User: The target is a DUF4826 family protein from Alteromonadales, possibly one domain of it.

Target sequence: MSDSDNKKPEQMTEENRSAWVREQYQKATKYMAEKGLVVESVATEESRYVAPLVAVWKLQAMDKQSYWVISGDLPADHIPVANAVDGREALRNFSMKWQLQAQNLMANAADNTQVEFANLLVSRAEGLYQMFDNEKLWTTNAS

Starting minibinder: SSLEDKLSGLRFVKRIFRRVAAEFDDPEVKRLAREIIEDYANGGIEEATEKAVELSELKERLKREAAQ

Predicted starting complex, target first:
Amino acid sequence: MSDSDNKKPEQMTEENRSAWVREQYQKATKYMAEKGLVVESVATEESRYVAPLVAVWKLQAMDKQSYWVISGDLPADHIPVANAVDGREALRNFSMKWQLQAQNLMANAADNTQVEFANLLVSRAEGLYQMFDNEKLWTTNAS
Amino acid sequence: SSLEDKLSGLRFVKRIFRRVAAEFDDPEVKRLAREIIEDYANGGIEEATEKAVELSELKERLKREAAQ
């Protein structure tokens, strides 16, 4: 009884994590295609995943340009690779971008629905900043 | 708030926009609400934002018309 009930529900199996990562890649590439940018390759070593919450992708499109793309339990977005030196700074950049969007939404709000959406966007931007600010996600041992 | 609360937003967007769709008996309100949820889940922030503005403006117009 207790052994079967003693699983840790927040821990993902490696299979479930891999499936989530593949799903997020598909979402990111579909998003890019809808922007007119056909993805050719991914720089997996420069990408970061926090399953099941968010992924930051470095993707190269067929236009020979590279982009930072976020996906996860949040809407996708992208910036040119030149806007951030790495995925960590890309999260900071997305956070700042989304906070500015939210300010514009609040300044021009027609009603409460727009304000609620803007507040949600601020909350998501704060989450992206917390990932940026979490040293454990980005620290590696000196080699 | 934990990182999970800050980055796990689909349940909140569903709650907001399903409520809006239920409050208004208007096909365009219902369409925009569904599309915002879809954009949040499977699309981009730019599209979701544009539709949220459009829905907010439509909702305000419908409220004014109902109050006349």

All structures and effects on binding here come from computation, not experiment.

Should V to R at position 13, with A to L at position 52, go into the affinity-maturation round?

Advisor: No; the pair is predicted to undermine binding severely. The binder's V13 rests against target L120, whereas R13 forms a salt bridge with target D73. L52 meets target F117 as A52 does, but the binder's F17 loses T113 and F117. The larger side chains may disrupt this hydrophobic patch. The starting design remains the baseline.

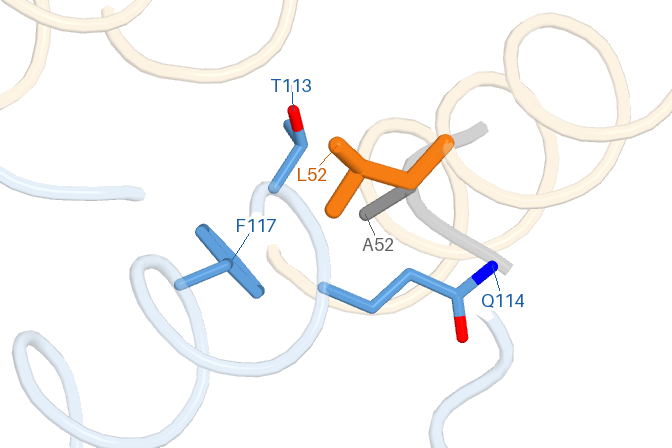
A to L at position 52 near T113, Q114 and F117, with the old side chain gray, the new one orange and target residues blue. In every panel, a dashed line is a polar contact in that particular model; some don't hold up in repeat predictions, and the text doesn't count them.

User: Is F to E at position 12, with T to S at position 49, a gain, a loss or neutral?

Advisor: A predicted gain. On the binder's second helix, F12 only grazes target L120 and R124, while E12 settles against L120. On the fourth, S49 keeps threonine's contact with target L105 and adds a hydrogen bond to Q101. That bond may help, though neither edit can be credited alone. Both enter the baseline.

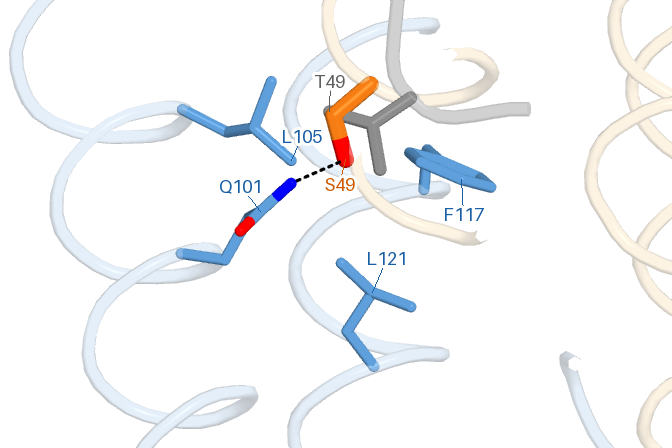
T to S at position 49, with target Q101, L105, F117 and L121.

User: Does binding rise after Y to L at position 40 and S to H at position 56?

Advisor: No, it falls sharply in the prediction. The binder's Y40 covers target L74, P75, F117 and L120; the smaller leucine keeps only P75 and F117. H56 retains serine's hydrogen bond to target D111 and adds one to Q114. Lost aromatic packing or crowding by histidine could be responsible. Neither edit is kept.

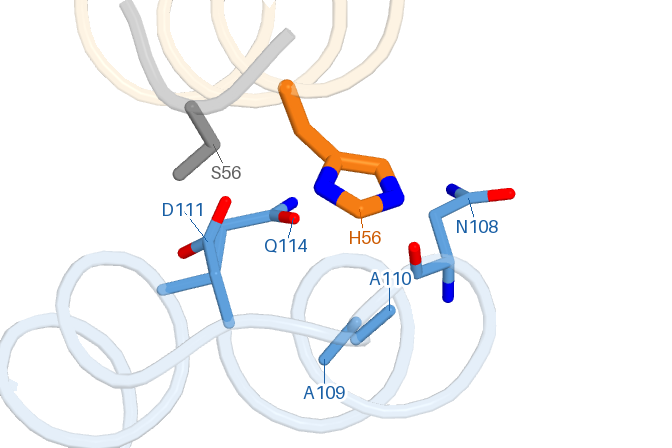
S to H at position 56, with target A110, D111 and Q114.

User: Does the binder bind better with E to L at position 12 and A to K at position 41?

Advisor: No, predicted binding is about the same. L12 lies against target L120 just as E12 does. Binder position 41 hydrogen-bonds to target K27 through its backbone, which lysine also provides. The preserved contacts may explain the tolerance, and the baseline stands.

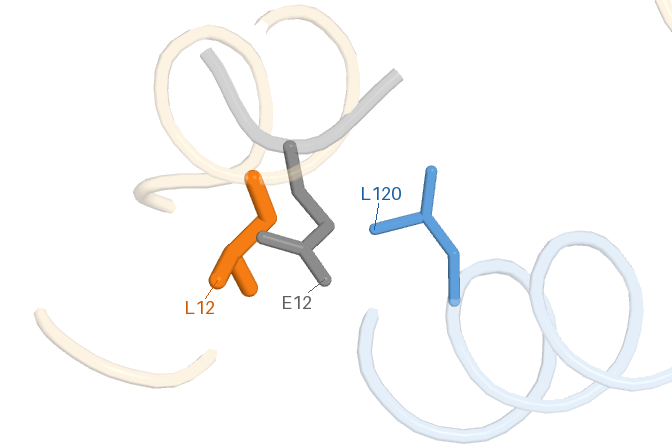
E to L at position 12, beside target L120.

User: Does E to D at position 46 confer improved recognition of the target?

Advisor: Yes, modelled recognition improves. Near the start of the binder's fourth helix, E46 only brushes target Q101. D46 hydrogen-bonds to it and forms a salt bridge with target K35. The shorter side chain seems to place its carboxylate better, despite the like charge of target D77 nearby. D46 joins the baseline.

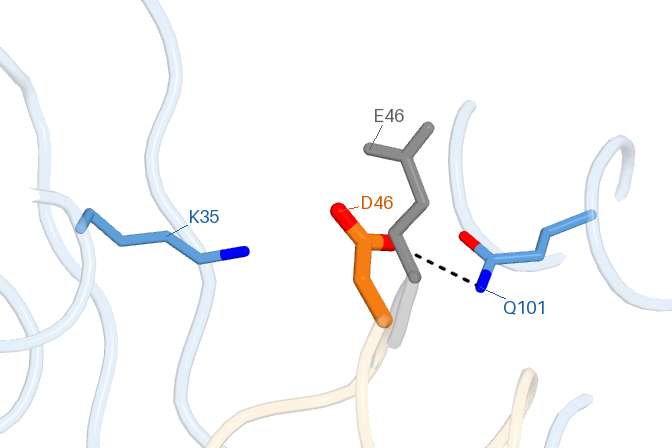
E to D at position 46, with target K35 and Q101.

User: Which way do Y to E at position 40 and A to N at position 41 shift affinity?

Advisor: Neither way; predicted affinity is essentially unchanged. E40 gives up tyrosine's contacts with target L74 and L120, keeps P75 and gains a salt bridge with R124. N41 preserves the backbone bond to target K27. The new charge pair may offset the lost packing, so a ring here appears dispensable. This mutant is not adopted.

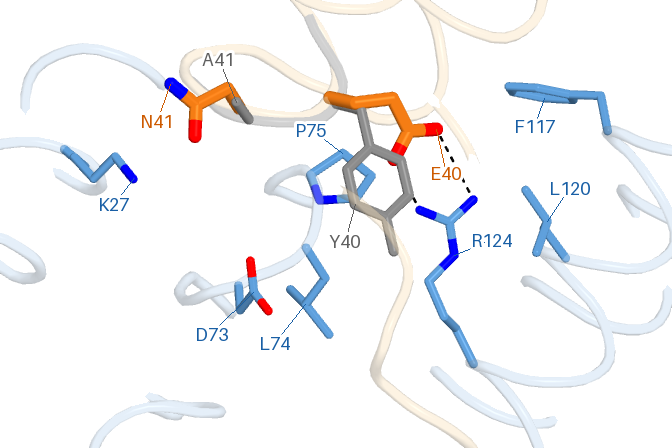
Y to E at position 40 and A to N at position 41, with target K27, L74, P75, L120 and R124.

User: Should K to Y at position 59, with E to N at position 60, go into affinity maturation?

Advisor: No; the computed loss of binding is large. The binder's K59 makes a salt bridge with target D111 and a hydrogen bond to T113, while tyrosine merely leans on D111. N60 removes a negative charge near D111 and keeps contact with A110. Losing lysine's interactions is a plausible cause, though the edits are not separated. The baseline keeps K59 and E60.

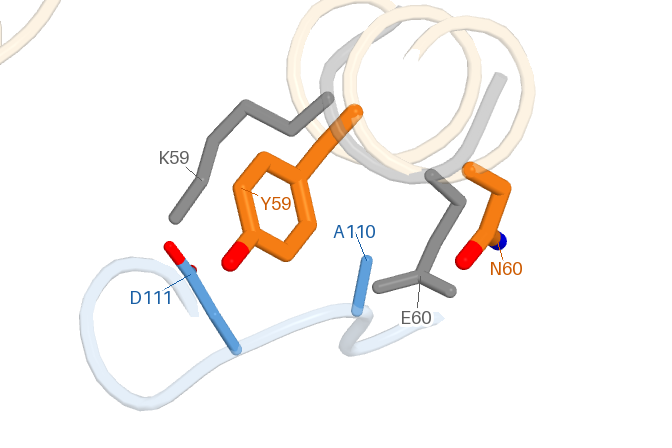
K to Y at position 59 and E to N at position 60 near target A110 and D111, with the old binder laid onto the new pose.

User: How would you label D to E at position 46, with E to R at position 54?

Advisor: As a predicted loss. Restoring glutamate at binder position 46 forfeits the salt bridge with target K35 and the hydrogen bond to Q101. Position 54 has no lasting target contact with either residue. This fits the earlier preference for aspartate, although R54 could contribute. Both edits are dropped.

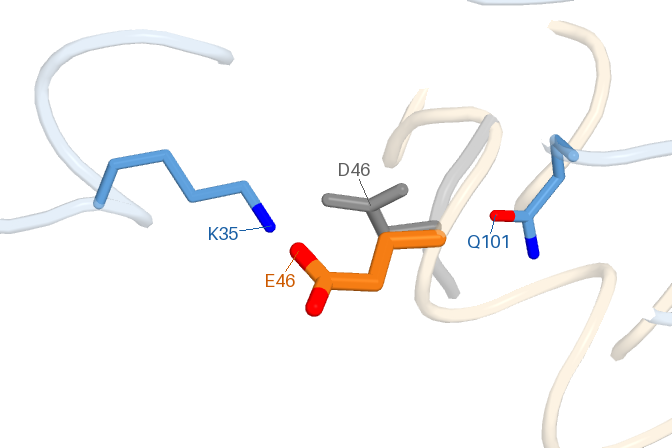
D to E at position 46, with target K35 and Q101.

User: Does binding rise after R to S at position 19?

Advisor: No, it stays flat in the model. R19, on the binder's second helix, forms a salt bridge with target E116, and serine makes no stable contact. That bridge apparently adds little, as is common for solvent-exposed charge pairs. The baseline is unchanged.

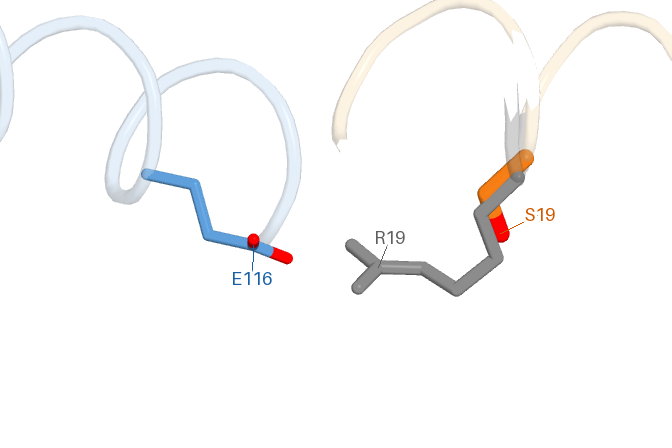
R to S at position 19, beside target E116.

User: Does the binder bind better with K to I at position 63?

Advisor: No, it is predicted to bind much worse. The binder's K63 only skims target D111, and isoleucine has no steady contact. Elsewhere, binder A41, I45 and E60 lose contacts with target K27, Q101 and A110, respectively. Positive charge near D111 may matter, but the local contacts do not explain so large a drop. K63 stays.

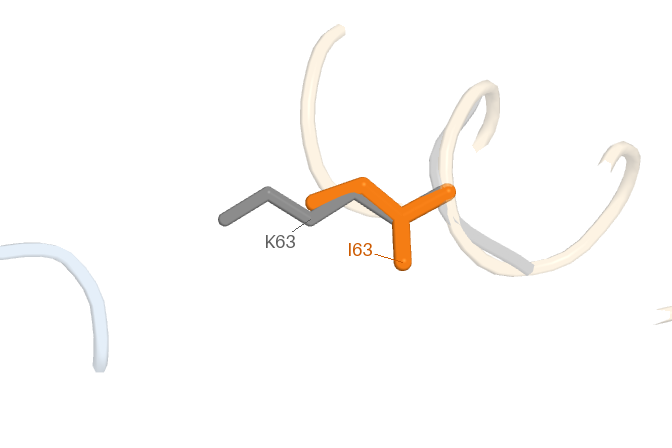
K to I at position 63, with the old binder laid onto the new pose and no target residue close enough to draw.

User: Do L to I at position 10 and S to E at position 56 improve recognition?

Advisor: No; computed recognition is about the same. I10 sits more closely against target D73 than L10 does. E56 trades serine's hydrogen bond to target D111 for bonds to the backbone of A110 and D111, but brings negative charge near D111. These effects may cancel, and neither edit is carried forward.

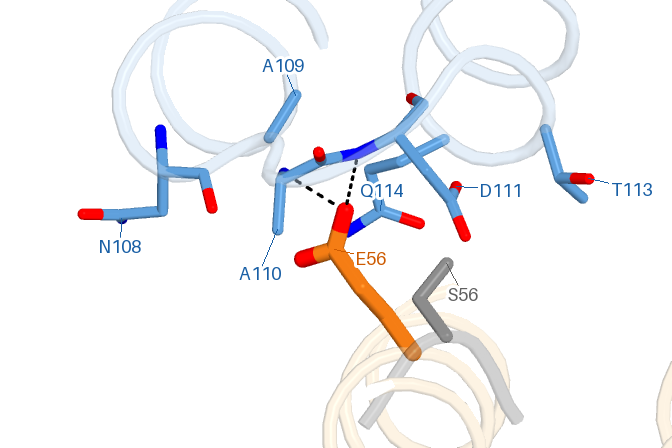
S to E at position 56, with target A109, A110, D111 and Q114.

User: In which direction does I to L at position 36 move affinity?

Advisor: Neither; affinity is expected to hold level. On the binder's third helix, leucine reaches target F117, which isoleucine hardly meets. Meanwhile binder Y40 loses contact with target L120, so packing may be redistributed rather than increased. The baseline retains I36.

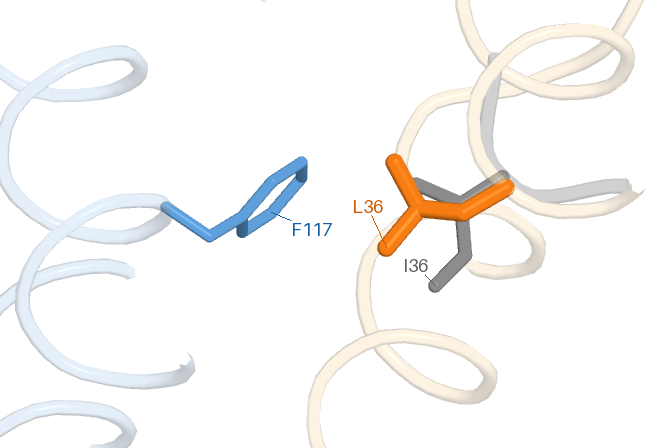
I to L at position 36, beside target F117.

User: Should E to K at position 47, with S to A at position 56, go into affinity maturation?

Advisor: No; together they are predicted to weaken binding. Reversing the charge at binder position 47 removes its salt bridge with target K35. A56 lacks the hydroxyl that bonds to target D111 and loses most of the contact with Q114. Either lost polar interaction could account for the decline. The baseline stands.

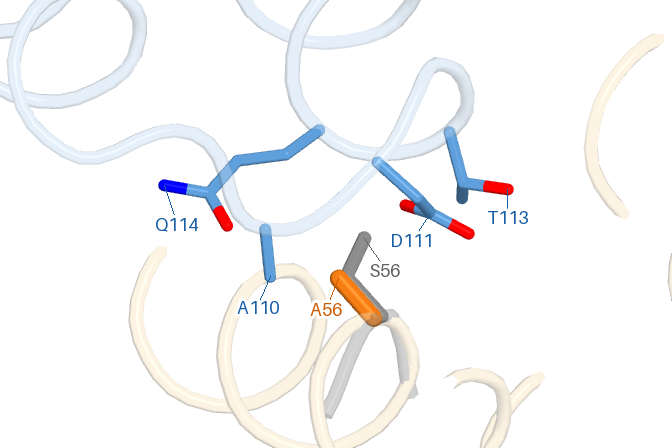
S to A at position 56, with target A110, D111, T113 and Q114.

User: Is D to Q at position 46 a gain, a loss or neutral?

Advisor: A loss, by prediction. The binder's Q46 cannot form a salt bridge with target K35 and only grazes Q101. Since glutamate also fares worse than aspartate, charge alone seems insufficient, and short reach probably matters. D46 stays.

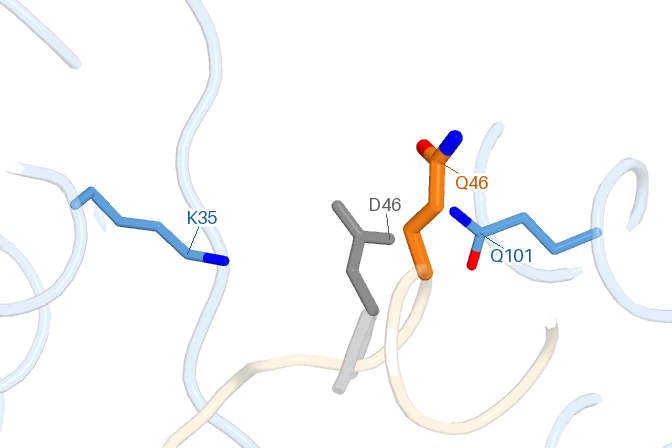
D to Q at position 46, with target K35 and Q101.

User: Does binding rise after E to D at position 4 and V to A at position 20?

Advisor: Yes, predicted binding rises. Binder position 4 has no persistent target contact before or after, and position 20 just brushes target T113 with either side chain. The contacts do not explain the gain or show which edit is responsible. Both enter the baseline.

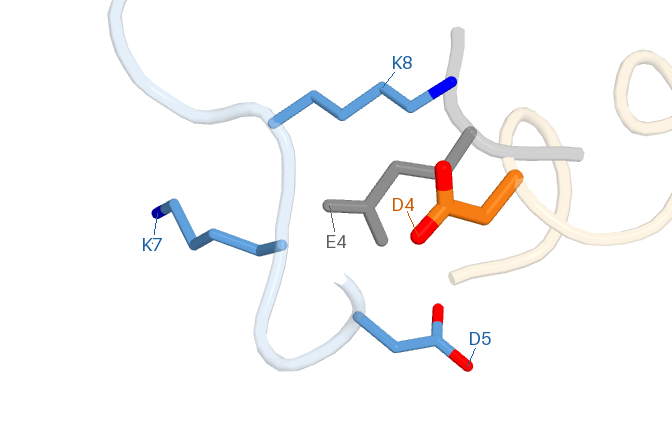
E to D at position 4, with target D5, K7 and K8.

User: Does the binder bind better with I to V at position 45?

Advisor: No, about the same in the model. Like the binder's I45, valine nestles against target P75, D77, W98 and L121 and makes a backbone hydrogen bond with A76. It loses Q101, but this pocket seems to accept either branched hydrophobic residue. The baseline keeps I45.

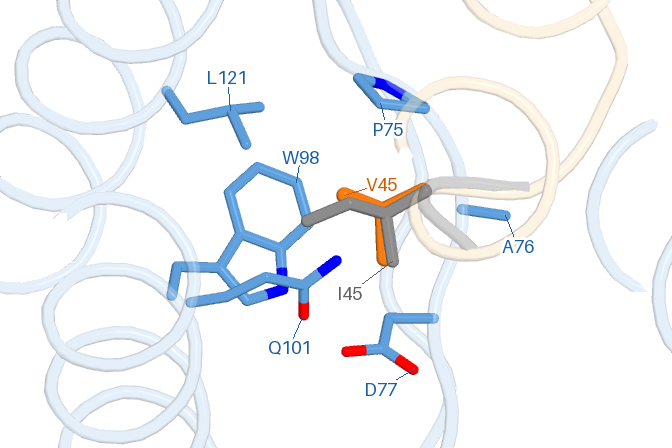
I to V at position 45, with target P75, A76, D77, W98, Q101 and L121.

User: Does L to R at position 10 improve recognition?

Advisor: No; predicted recognition is unaffected. Both residues hydrogen-bond to target D73 through the binder's backbone, and arginine adds no salt bridge. With isoleucine also tolerated in an earlier pair, this side chain seems to matter little. L10 remains.

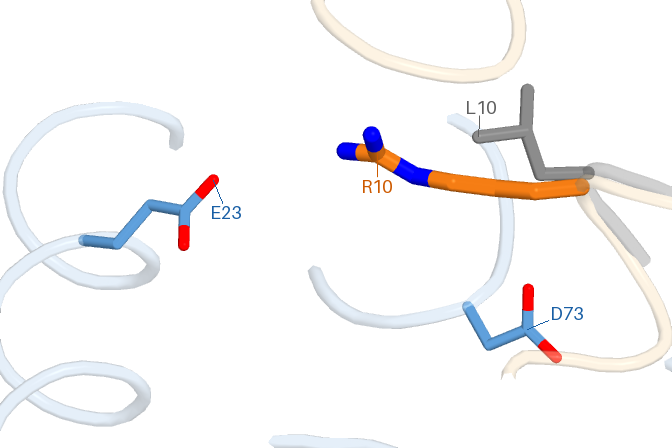
L to R at position 10, with target E23 and D73.

User: Which way do R to F at position 15 and I to P at position 45 shift affinity?

Advisor: Downward; predicted affinity drops steeply. F15 loses arginine's salt bridge with target E116. P45 loses target Q101 and L121, along with the backbone hydrogen bond to A76, consistent with proline lacking an amide hydrogen. The tolerated valine preserves that bond and L121, making proline a suspect, but F15 may share the blame. Neither edit is kept.

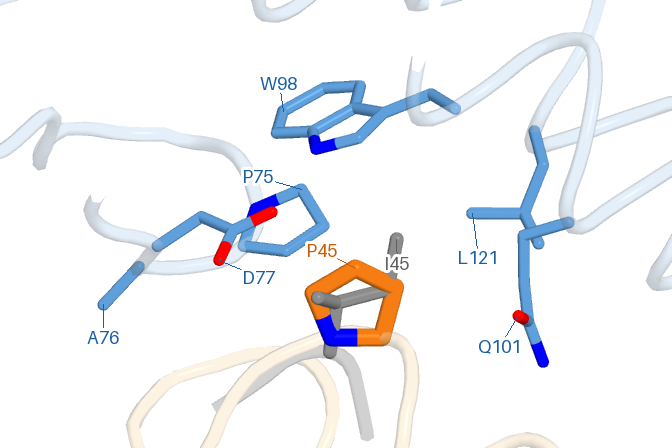
I to P at position 45, with target P75, A76, D77, W98, Q101 and L121.

User: Which design is best overall?

Advisor: The baseline carrying E to D at position 4, F to E at position 12, V to A at position 20, E to D at position 46 and T to S at position 49. It is predicted to bind far better than the start.

Its sequence: SSLDDKLSGLREVKRIFRRAAAEFDDPEVKRLAREIIEDYANGGIDEASEKAVELSELKERLKREAAQ

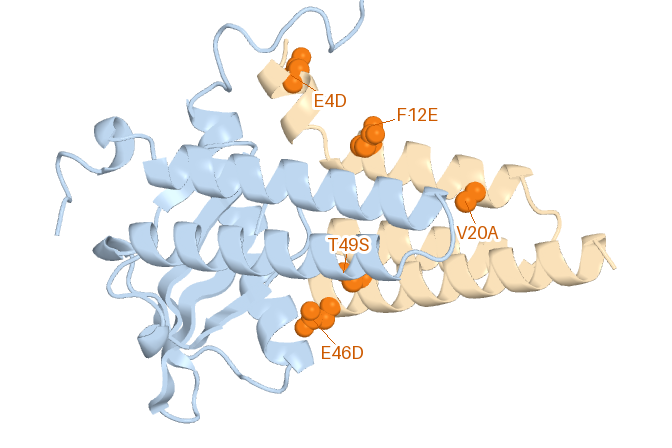
The whole final complex, with the target pale blue, the binder pale orange and side chains that differ from the start as orange spheres.

User: What does this target want from a binder?

Advisor: The predictions favor a hydrophobic center bordered by well-placed polar groups. Binder V13, I16, F17 and A52 cover the surface around target F117 and L120. Position 45 suits isoleucine or valine, packing near target W98 and L121 with its backbone bonded to A76. Position 40 accommodates tyrosine, or glutamate reaching target R124.

The clearest single gain is aspartate at binder position 46, which bonds to target Q101 alongside S49, although its bridge to K35 is absent from the final model. The predictions also favor an acid at 47 for target K35, serine or glutamate at 56 for hydrogen bonding around target D111, and lysines at 59 and 63. Binder positions 10, 19, 36 and 41 appear tolerant.

Avoid glutamate or glutamine at 46 and isoleucine at 63. On the less certain evidence of paired edits, also avoid proline at 45, enlarging 13 and 52 together, combining leucine at 40 with histidine at 56, and giving up the charges at 47 or 59.